The target is a DUF721 domain-containing protein from Burkholderiales, and the sequence used may represent one domain of it. The binder is a nanobody, numbered sequentially along its chain rather than by an antibody scheme.

Target sequence: MASAPRRPGAPPLPSSTLAIGQALAGSEPLALLARRMRESQDRLAAITPLLPPAMRSSVRAGPIDDTGWSLLASSNAVAAKLRQMLPALEAHLRTRGWDGPPLRVKLLGPG

Starting nanobody: QVQLQESGGGLVQPGGSLRLSCAASGTDISYRTTGWYRQAPGKERELVASIRGSGRTKYAESVEGRFTISRDNVKNTLYLQMNSLKPEDTAMYYCRDVAYDSWGQGTQVTVSS

Here is the predicted structure of the unmutated complex.
């Protein structure tokens, strides 16, 4: 055997070639993900002054896409408080130049 | 960091058209209020047109009906189509991202015979 082959792993069954190609197409999807993660973090930073100080460690930046931006709450009590604040948080973001997508609150399990 | 680069300015006759572009990098403008501002010599910078993340637009009264702001979210680029240009439109034109208060370097538009 003259060379070490570089072979694909055992393929997943249907669409495996397309899935591999999309993973290997690479830097544009990763660049978009990185921008979306930074955007989410910057939005959280912009609203953090509106949060009670004791609550700030209980809120994390979550995913952002065309359908929504998620804030991750560490408990049901924090989530309920955030939901009460949503109109004020969205108005503040809009004033600062972030407009859409809709803000949502998701519960992050006890971690 | 947010970077904004304008292009497409130049010299044009009255009644002519230009299309300005603002390429954004380091940020995703699809959920942002962005806009075009202009400053003529000796005057204050003024809003020309803005577009919100929702796509809703706003125009200065002096350009409404003649200028169109648009955004290409795939190219991460803001545009200003300027039609029926008048000498009064002569100015340096700037792109702005409101959330980061970031400005481009400007592109000169000169409308003269």
């Amino acid at each position: 055997m003259a060379s070490a082959p570089r072979r694909p792993g055992a393929p997943p069954l249907p669409s495996s070639t397309l899935a591999i190609g999309q993973a290997l197409a690479g830097s544009e999807p990763l660049a978009l993900l990185a921008r979306r993660m930074r955007e989410s973090q910057d939005r959280l930073a912009a609203i953090t002054p509106l949060l009670p100080p004791a609550m700030r460690s209980s809120v994390r930046a979550g995913p952002i896409d065309d359908t929504g931006w998620s804030l991750l709450a560490s408990s049901n009590a924090v989530a309920a408080k955030l939901r009460q604040m949503l109109p004020a948080l969205e108005a503040h973001l809009r004033t600062r130049g972030w407009d859409g997508p809709p803000l949502r609150v998701k519960l992050l399990g006890p971690g | 960091q947010v970077q904004l680069q304008e292009s497409g300015g130049g010299l044009v006759q009255p009644g002519g058209s230009l299309r300005l572009s603002c390429a954004a990098s380091g940020t995703d403008i699809s959920y942002r209020t962005t806009g075009w501002y202009r400053q003529a010599p000796g005057k204050e910078r003024e809003l020309v047109a803005s577009i919100r993340g929702s796509g809703r637009t706003k125009y200065a009264e002096s350009v409404e009906g003649r200028f169109t702001i648009s955004r290409d979210n795939v190219k991460n680029t803001l545009y200003l189509q300027m039609n029926s240009l008048k000498p009064e439109d002569t100015a340096m034109y700037y792109c702005r991202d409101v959330a980061y208060d970031s400005w481009g370097q400007g592109t000169q538009v000169t409308v003269s015979s």

The site on the target combines charged helical residues, among them R35, R36, E39, D42, R43 and R94, with strand residues I64 and D65 and a loop running from G97 to P101. The starting nanobody meets it through Y31, R32 and T33 in CDR1, R52 and S54 in CDR2, and V98, A99 and Y100 in CDR3. All structures and outcomes described here are predictions from computation, untested by experiment. Each candidate carries edits to the nanobody and is compared with the parent, the best design up to that point.

The first candidate combines Y31->W and R32->E in CDR1 with G53->Y in CDR2, and ranks about level with the parent. Tryptophan still covers target G100 and P101 and reaches I64, while the new tyrosine rests on the target loop. Glutamate, however, replaces a salt bridge to target E39 with a meeting of like charges. Gains and losses may cancel, and the parent stays.

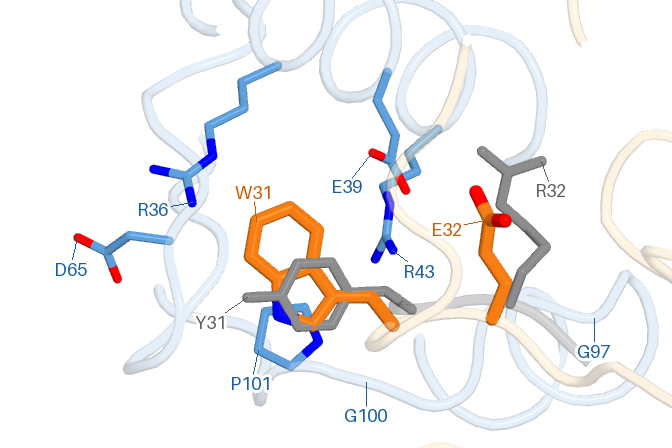
Y31->W and R32->E near target E39, R43 and P101, with old side chains in gray, new ones in orange and target residues in blue. Dashes in these pictures mark polar contacts in a single prediction; some don't hold up in repeat predictions, and the text doesn't count them.

With R32->P, T33->V and the CDR3 edit V98->I, the predicted effect is strongly negative. No reliable binding pose emerges. In the parent, R32 pairs with target E39, and T33 and V98 lie against target G97. Proline would remove the salt bridge and constrain the neighboring backbone, though its share of the loss is unknown.

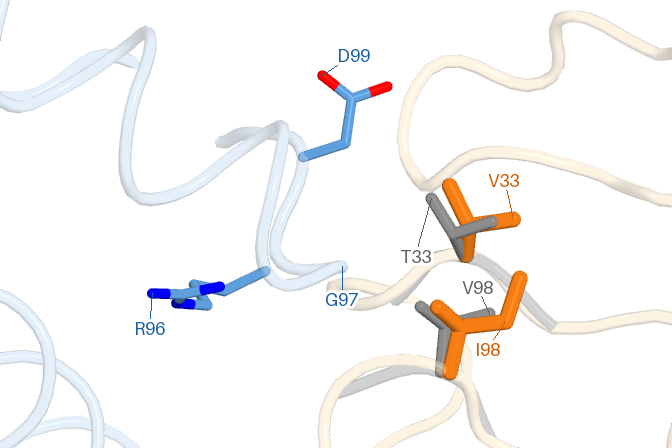
V98->I and T33->V overlaid on the parent's pose, near target R96, G97 and D99.

A candidate carrying R32->E, A99->V and Y100->R ranks far worse and cannot be placed with confidence. The parent's A99 and Y100 both contact target W98, and Y100 hydrogen-bonds to target D42. Since R32->E was tolerated in other company, suspicion falls on the CDR3 edits or on the combination.

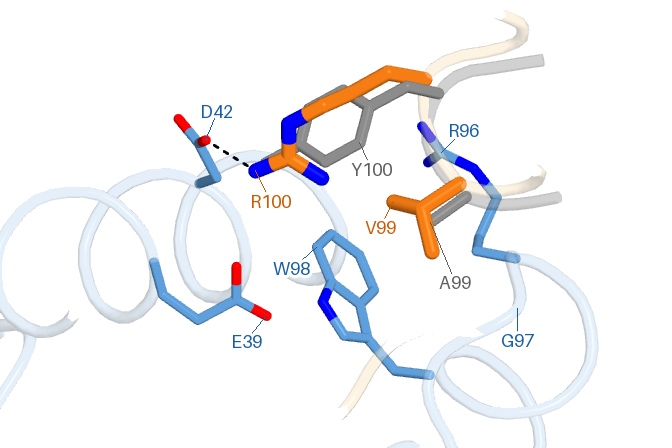
Y100->R and A99->V beside target E39, D42 and W98.

Combining T27->D, Y31->L and R32->P in CDR1 also has a strongly negative predicted effect, leaving the pose uncertain. T27 only grazes the target, so the likelier causes are removal of the ring that covers target P101 and the proline next to it.

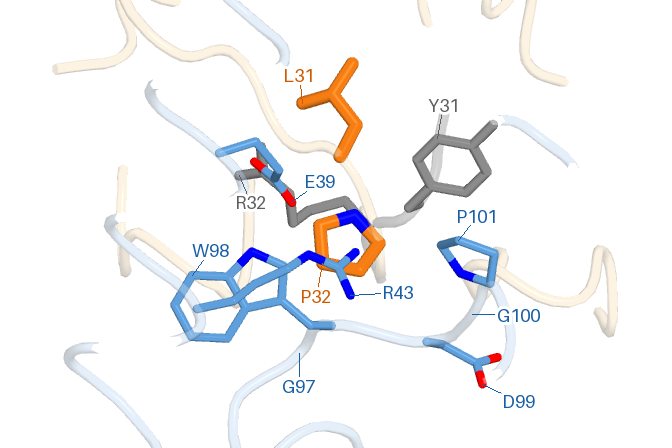
Y31->L and R32->P overlaid on the parent's pose, near target E39, R43 and P101.

The CDR1 pair G26->K and Y31->F ranks far better and becomes the parent. Phenylalanine gives up hydrogen bonds to target R43 and D66, but keeps the packing on D66, G100 and P101 and the main-chain bond to D99. The lysine merely brushes target R35. A nonpolar ring may suit this surface, although the contacts do not explain so large a gain, and neither edit is isolated.

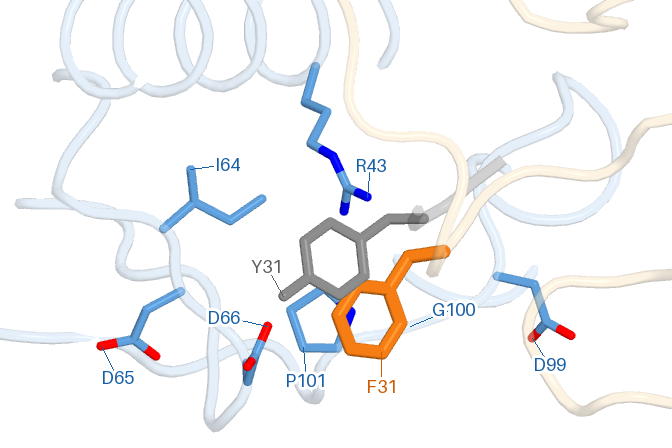
Y31->F among target D66, D99, G100 and P101.

For F31->Y with S54->L, the predicted effect is neutral, and the parent is retained. The restored hydroxyl bonds to the backbone of target D66, while leucine trades serine's side-chain bond to target D99 for packing on D99 and G100. Tyrosine is thus acceptable at binder position 31 in this setting.

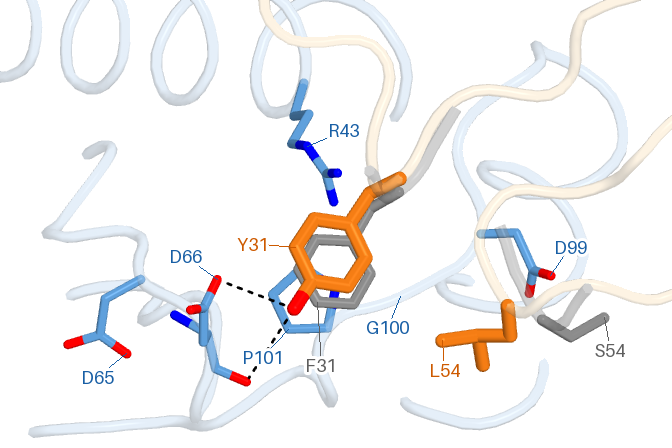
F31->Y and S54->L near target D66, D99 and G100.

The candidate with F31->L and S54->A ranks worse. Leucine touches target I64 and P101 but loses the ring's contacts with D66, D99 and G100, and alanine keeps only a backbone bond to target D99. Together they appear to loosen the hold on the loop.

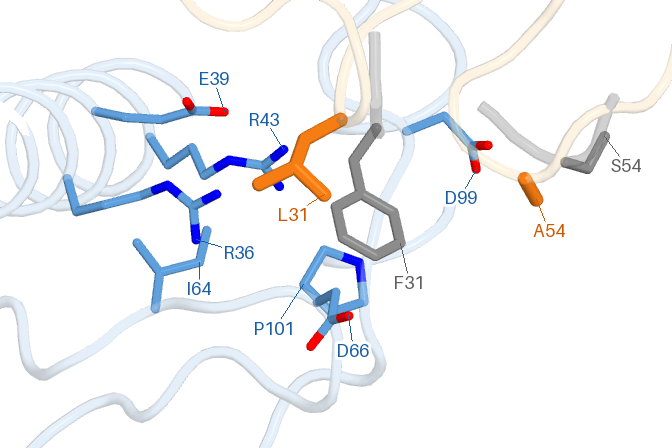
F31->L and S54->A near target I64, D99 and P101.

The predicted effect of D28->E and T33->L, both in CDR1, is positive, and they are carried forward. Aspartate had little contact, whereas the longer glutamate forms a salt bridge with target R36, despite lying near target E39. L33 preserves the main-chain bond and packing at target G97. In CDR2, R52 gains a bond to the backbone of target R94 as S54 lets go of target D99. The added reach of E28 is a plausible, unproven source of the gain.

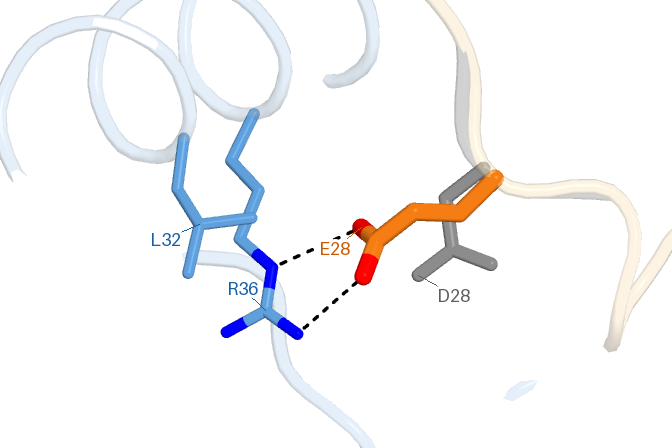
D28->E beside target L32 and R36.

Changing consecutive CDR1 residues through F31->T, R32->N and L33->Y gives a candidate that ranks far worse. It has no dependable pose. The edits remove the ring and the partner of target E39 while adding bulk at target G97, and any of these could be responsible.

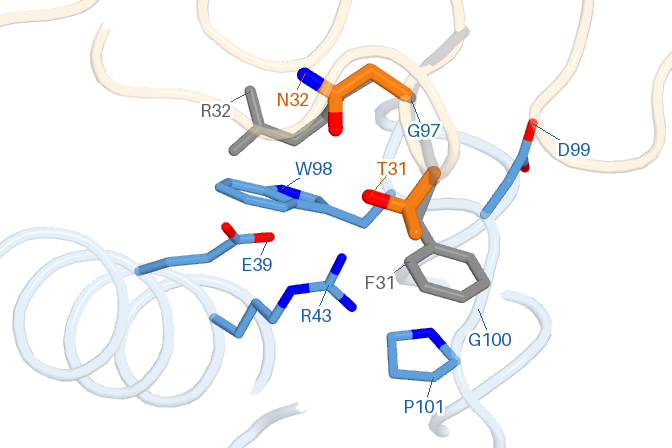
F31->T and R32->N overlaid on the parent's pose, near target E39, W98 and P101.

A large negative effect is predicted for T27->S, F31->V and A99->G. Serine remains peripheral, and valine contacts target I64 and P101 but not D99 or G100. Glycine gains a main-chain bond to target G97 but loses alanine's packing on G97 and W98, and binder L33 detaches from G97. The smaller side chains seem to leave the loop poorly supported.

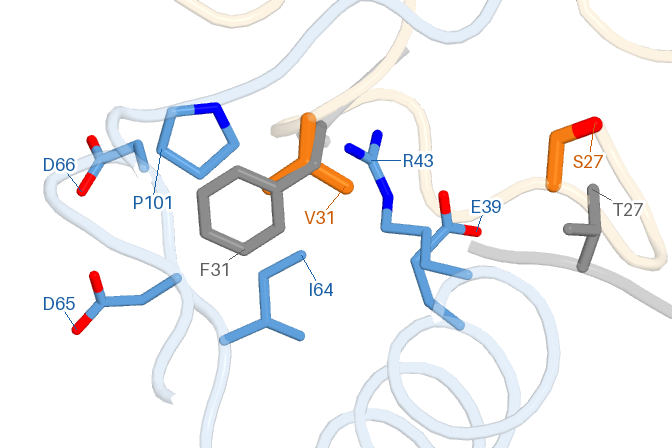
F31->V and T27->S, with the parent overlaid on the new pose, near target E39, I64 and P101.

Pairing F31->I with Y100->F ranks far worse. Isoleucine packs on target E39 and I64 instead of G100 and P101. F100 still rests on target W98 but, lacking a hydroxyl, cannot hydrogen-bond to target D42. Both the uncovered proline and the unpartnered acid may be costly.

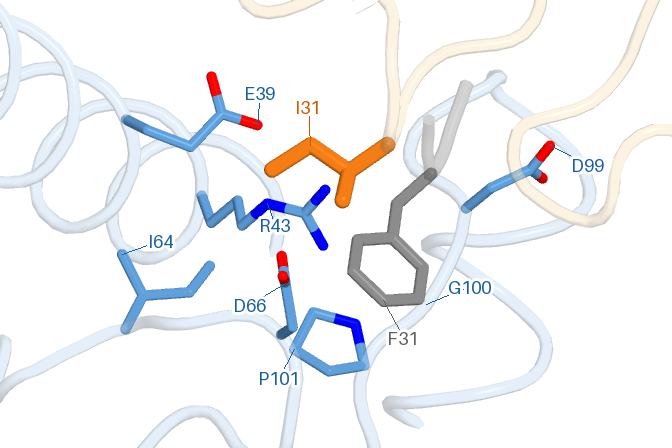
F31->I among target E39, I64, G100 and P101.

When F31->I is joined by G53->D, the predicted effect is again strongly negative. No convincing pose is found. Besides the loss of the ring, an acid now occupies a position whose backbone bonds to target D99 in the parent, which could cause repulsion.

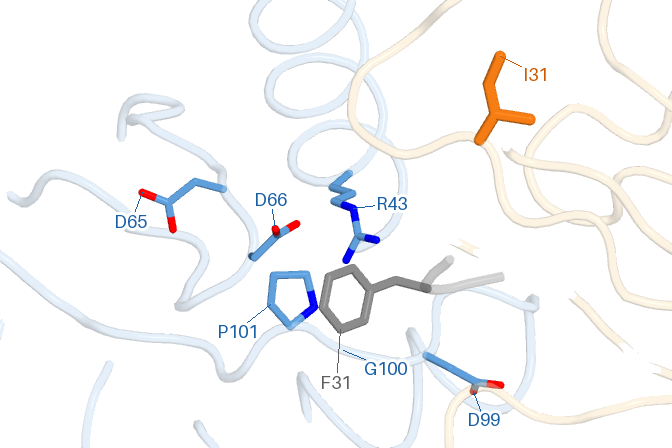
F31->I overlaid on the parent's pose, near target D66, G100 and P101.

The edits R52->Q in CDR2 and Y100->S in CDR3 leave the candidate ranking far worse. Glutamine loses the salt bridge to target D99 and the bond to the R94 backbone, while serine is apparently too short to reach target D42 or W98. Anchors in separate loops disappear together, so their costs cannot be separated.

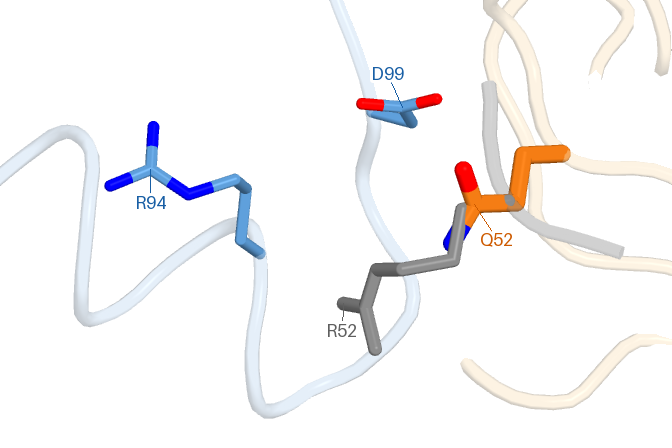
R52->Q beside target R94 and D99.

For K26->W, A99->Y and Y100->K, the prediction is strongly negative. W26 packs on target R38, and Y99 spreads across target D42, R96 and W98. K100 forms a salt bridge with target D42 but lies near the like-charged R38. The pose shifts and F31 loses its main-chain bond to target D99, perhaps because the larger residues displace the nanobody.

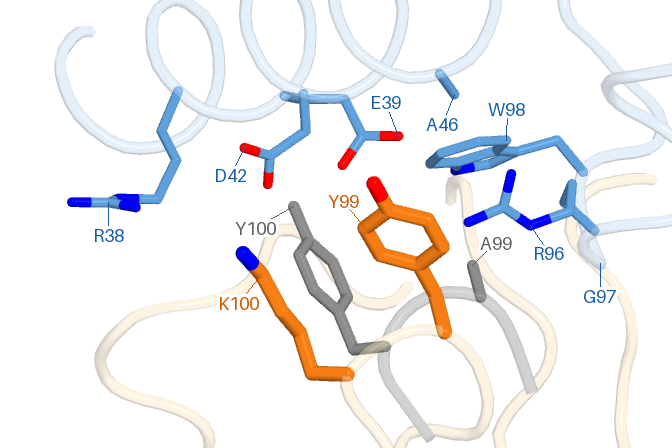
A99->Y and Y100->K near target R38, D42, R96 and W98.

The combination K26->F, R32->H and Y100->K ranks better and replaces the parent. Histidine hydrogen-bonds to target E39 and keeps the packing on W98, without arginine's close approach to the positive target R43. K100 now forms salt bridges with target E39 and D42, apparently taking over the charge pairing, and also packs on W98. F26 hardly contacts the target, while F31 moves toward target E39 and I64. Lysine at binder position 100 thus seems to depend on its neighbors, here a small A99 and H32.

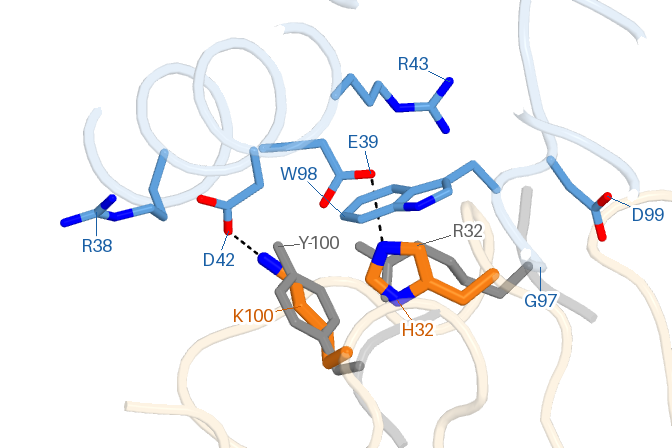
R32->H and Y100->K among target E39, D42, R43 and W98.

With F31->Y, H32->G and K100->Y, the candidate ranks far worse. Y31 keeps similar packing and bonds to target R36, but loses the main-chain bond to target D99. Glycine has almost no contact, and Y100 hydrogen-bonds to target D42 without reaching E39. Since both tyrosines appeared in earlier parents, the likeliest explanation is that neither binder position 32 nor 100 now engages target E39.

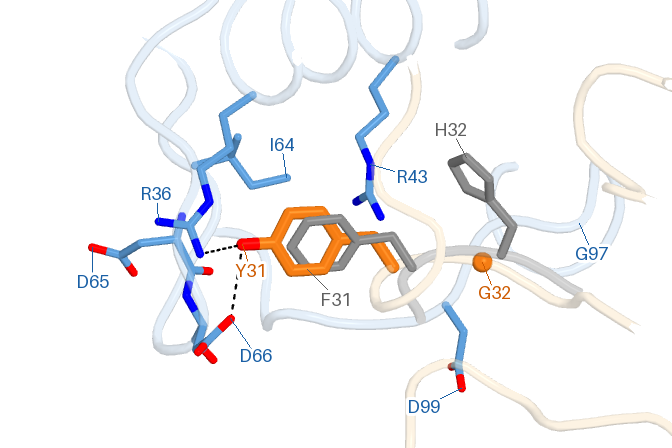
F31->Y and H32->G near target R36, R43, I64 and D99.

The best design overall therefore carries G26->F, D28->E, Y31->F, R32->H, T33->L and Y100->K relative to the start. It ranks far better than the starting nanobody, and its interface is predicted with confidence.

Final nanobody: QVQLQESGGGLVQPGGSLRLSCAASFTEISFHLTGWYRQAPGKERELVASIRGSGRTKYAESVEGRFTISRDNVKNTLYLQMNSLKPEDTAMYYCRDVAKDSWGQGTQVTVSS

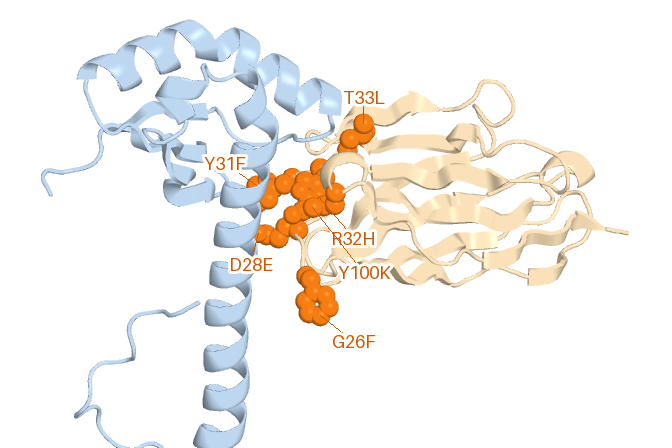
The final complex, with the target in pale blue, the nanobody in pale orange and side chains that differ from the start as orange spheres.

The predictions favor a binder that lies closely along the target's G97 to P101 loop and complements the surrounding charges. Binder position 31 does best with an aromatic ring against target P101, with phenylalanine in the top design; every candidate with a nonaromatic residue there ranks worse, though always alongside other edits. Positions 32 and 100 should pack on target W98 and offer hydrogen-bond donors or positive charge to target E39 and D42, as histidine and lysine do together. The favored design also has glutamate at 28 reaching target R36, arginine at 52 pairing with target D99, leucine at 33 on target G97, and a compact alanine at 99. Changes to avoid, judging from the combinations tried, include proline or glycine at 32, an acid at 53, greater bulk at 99, and a residue at 100 that leaves target D42 without a polar partner.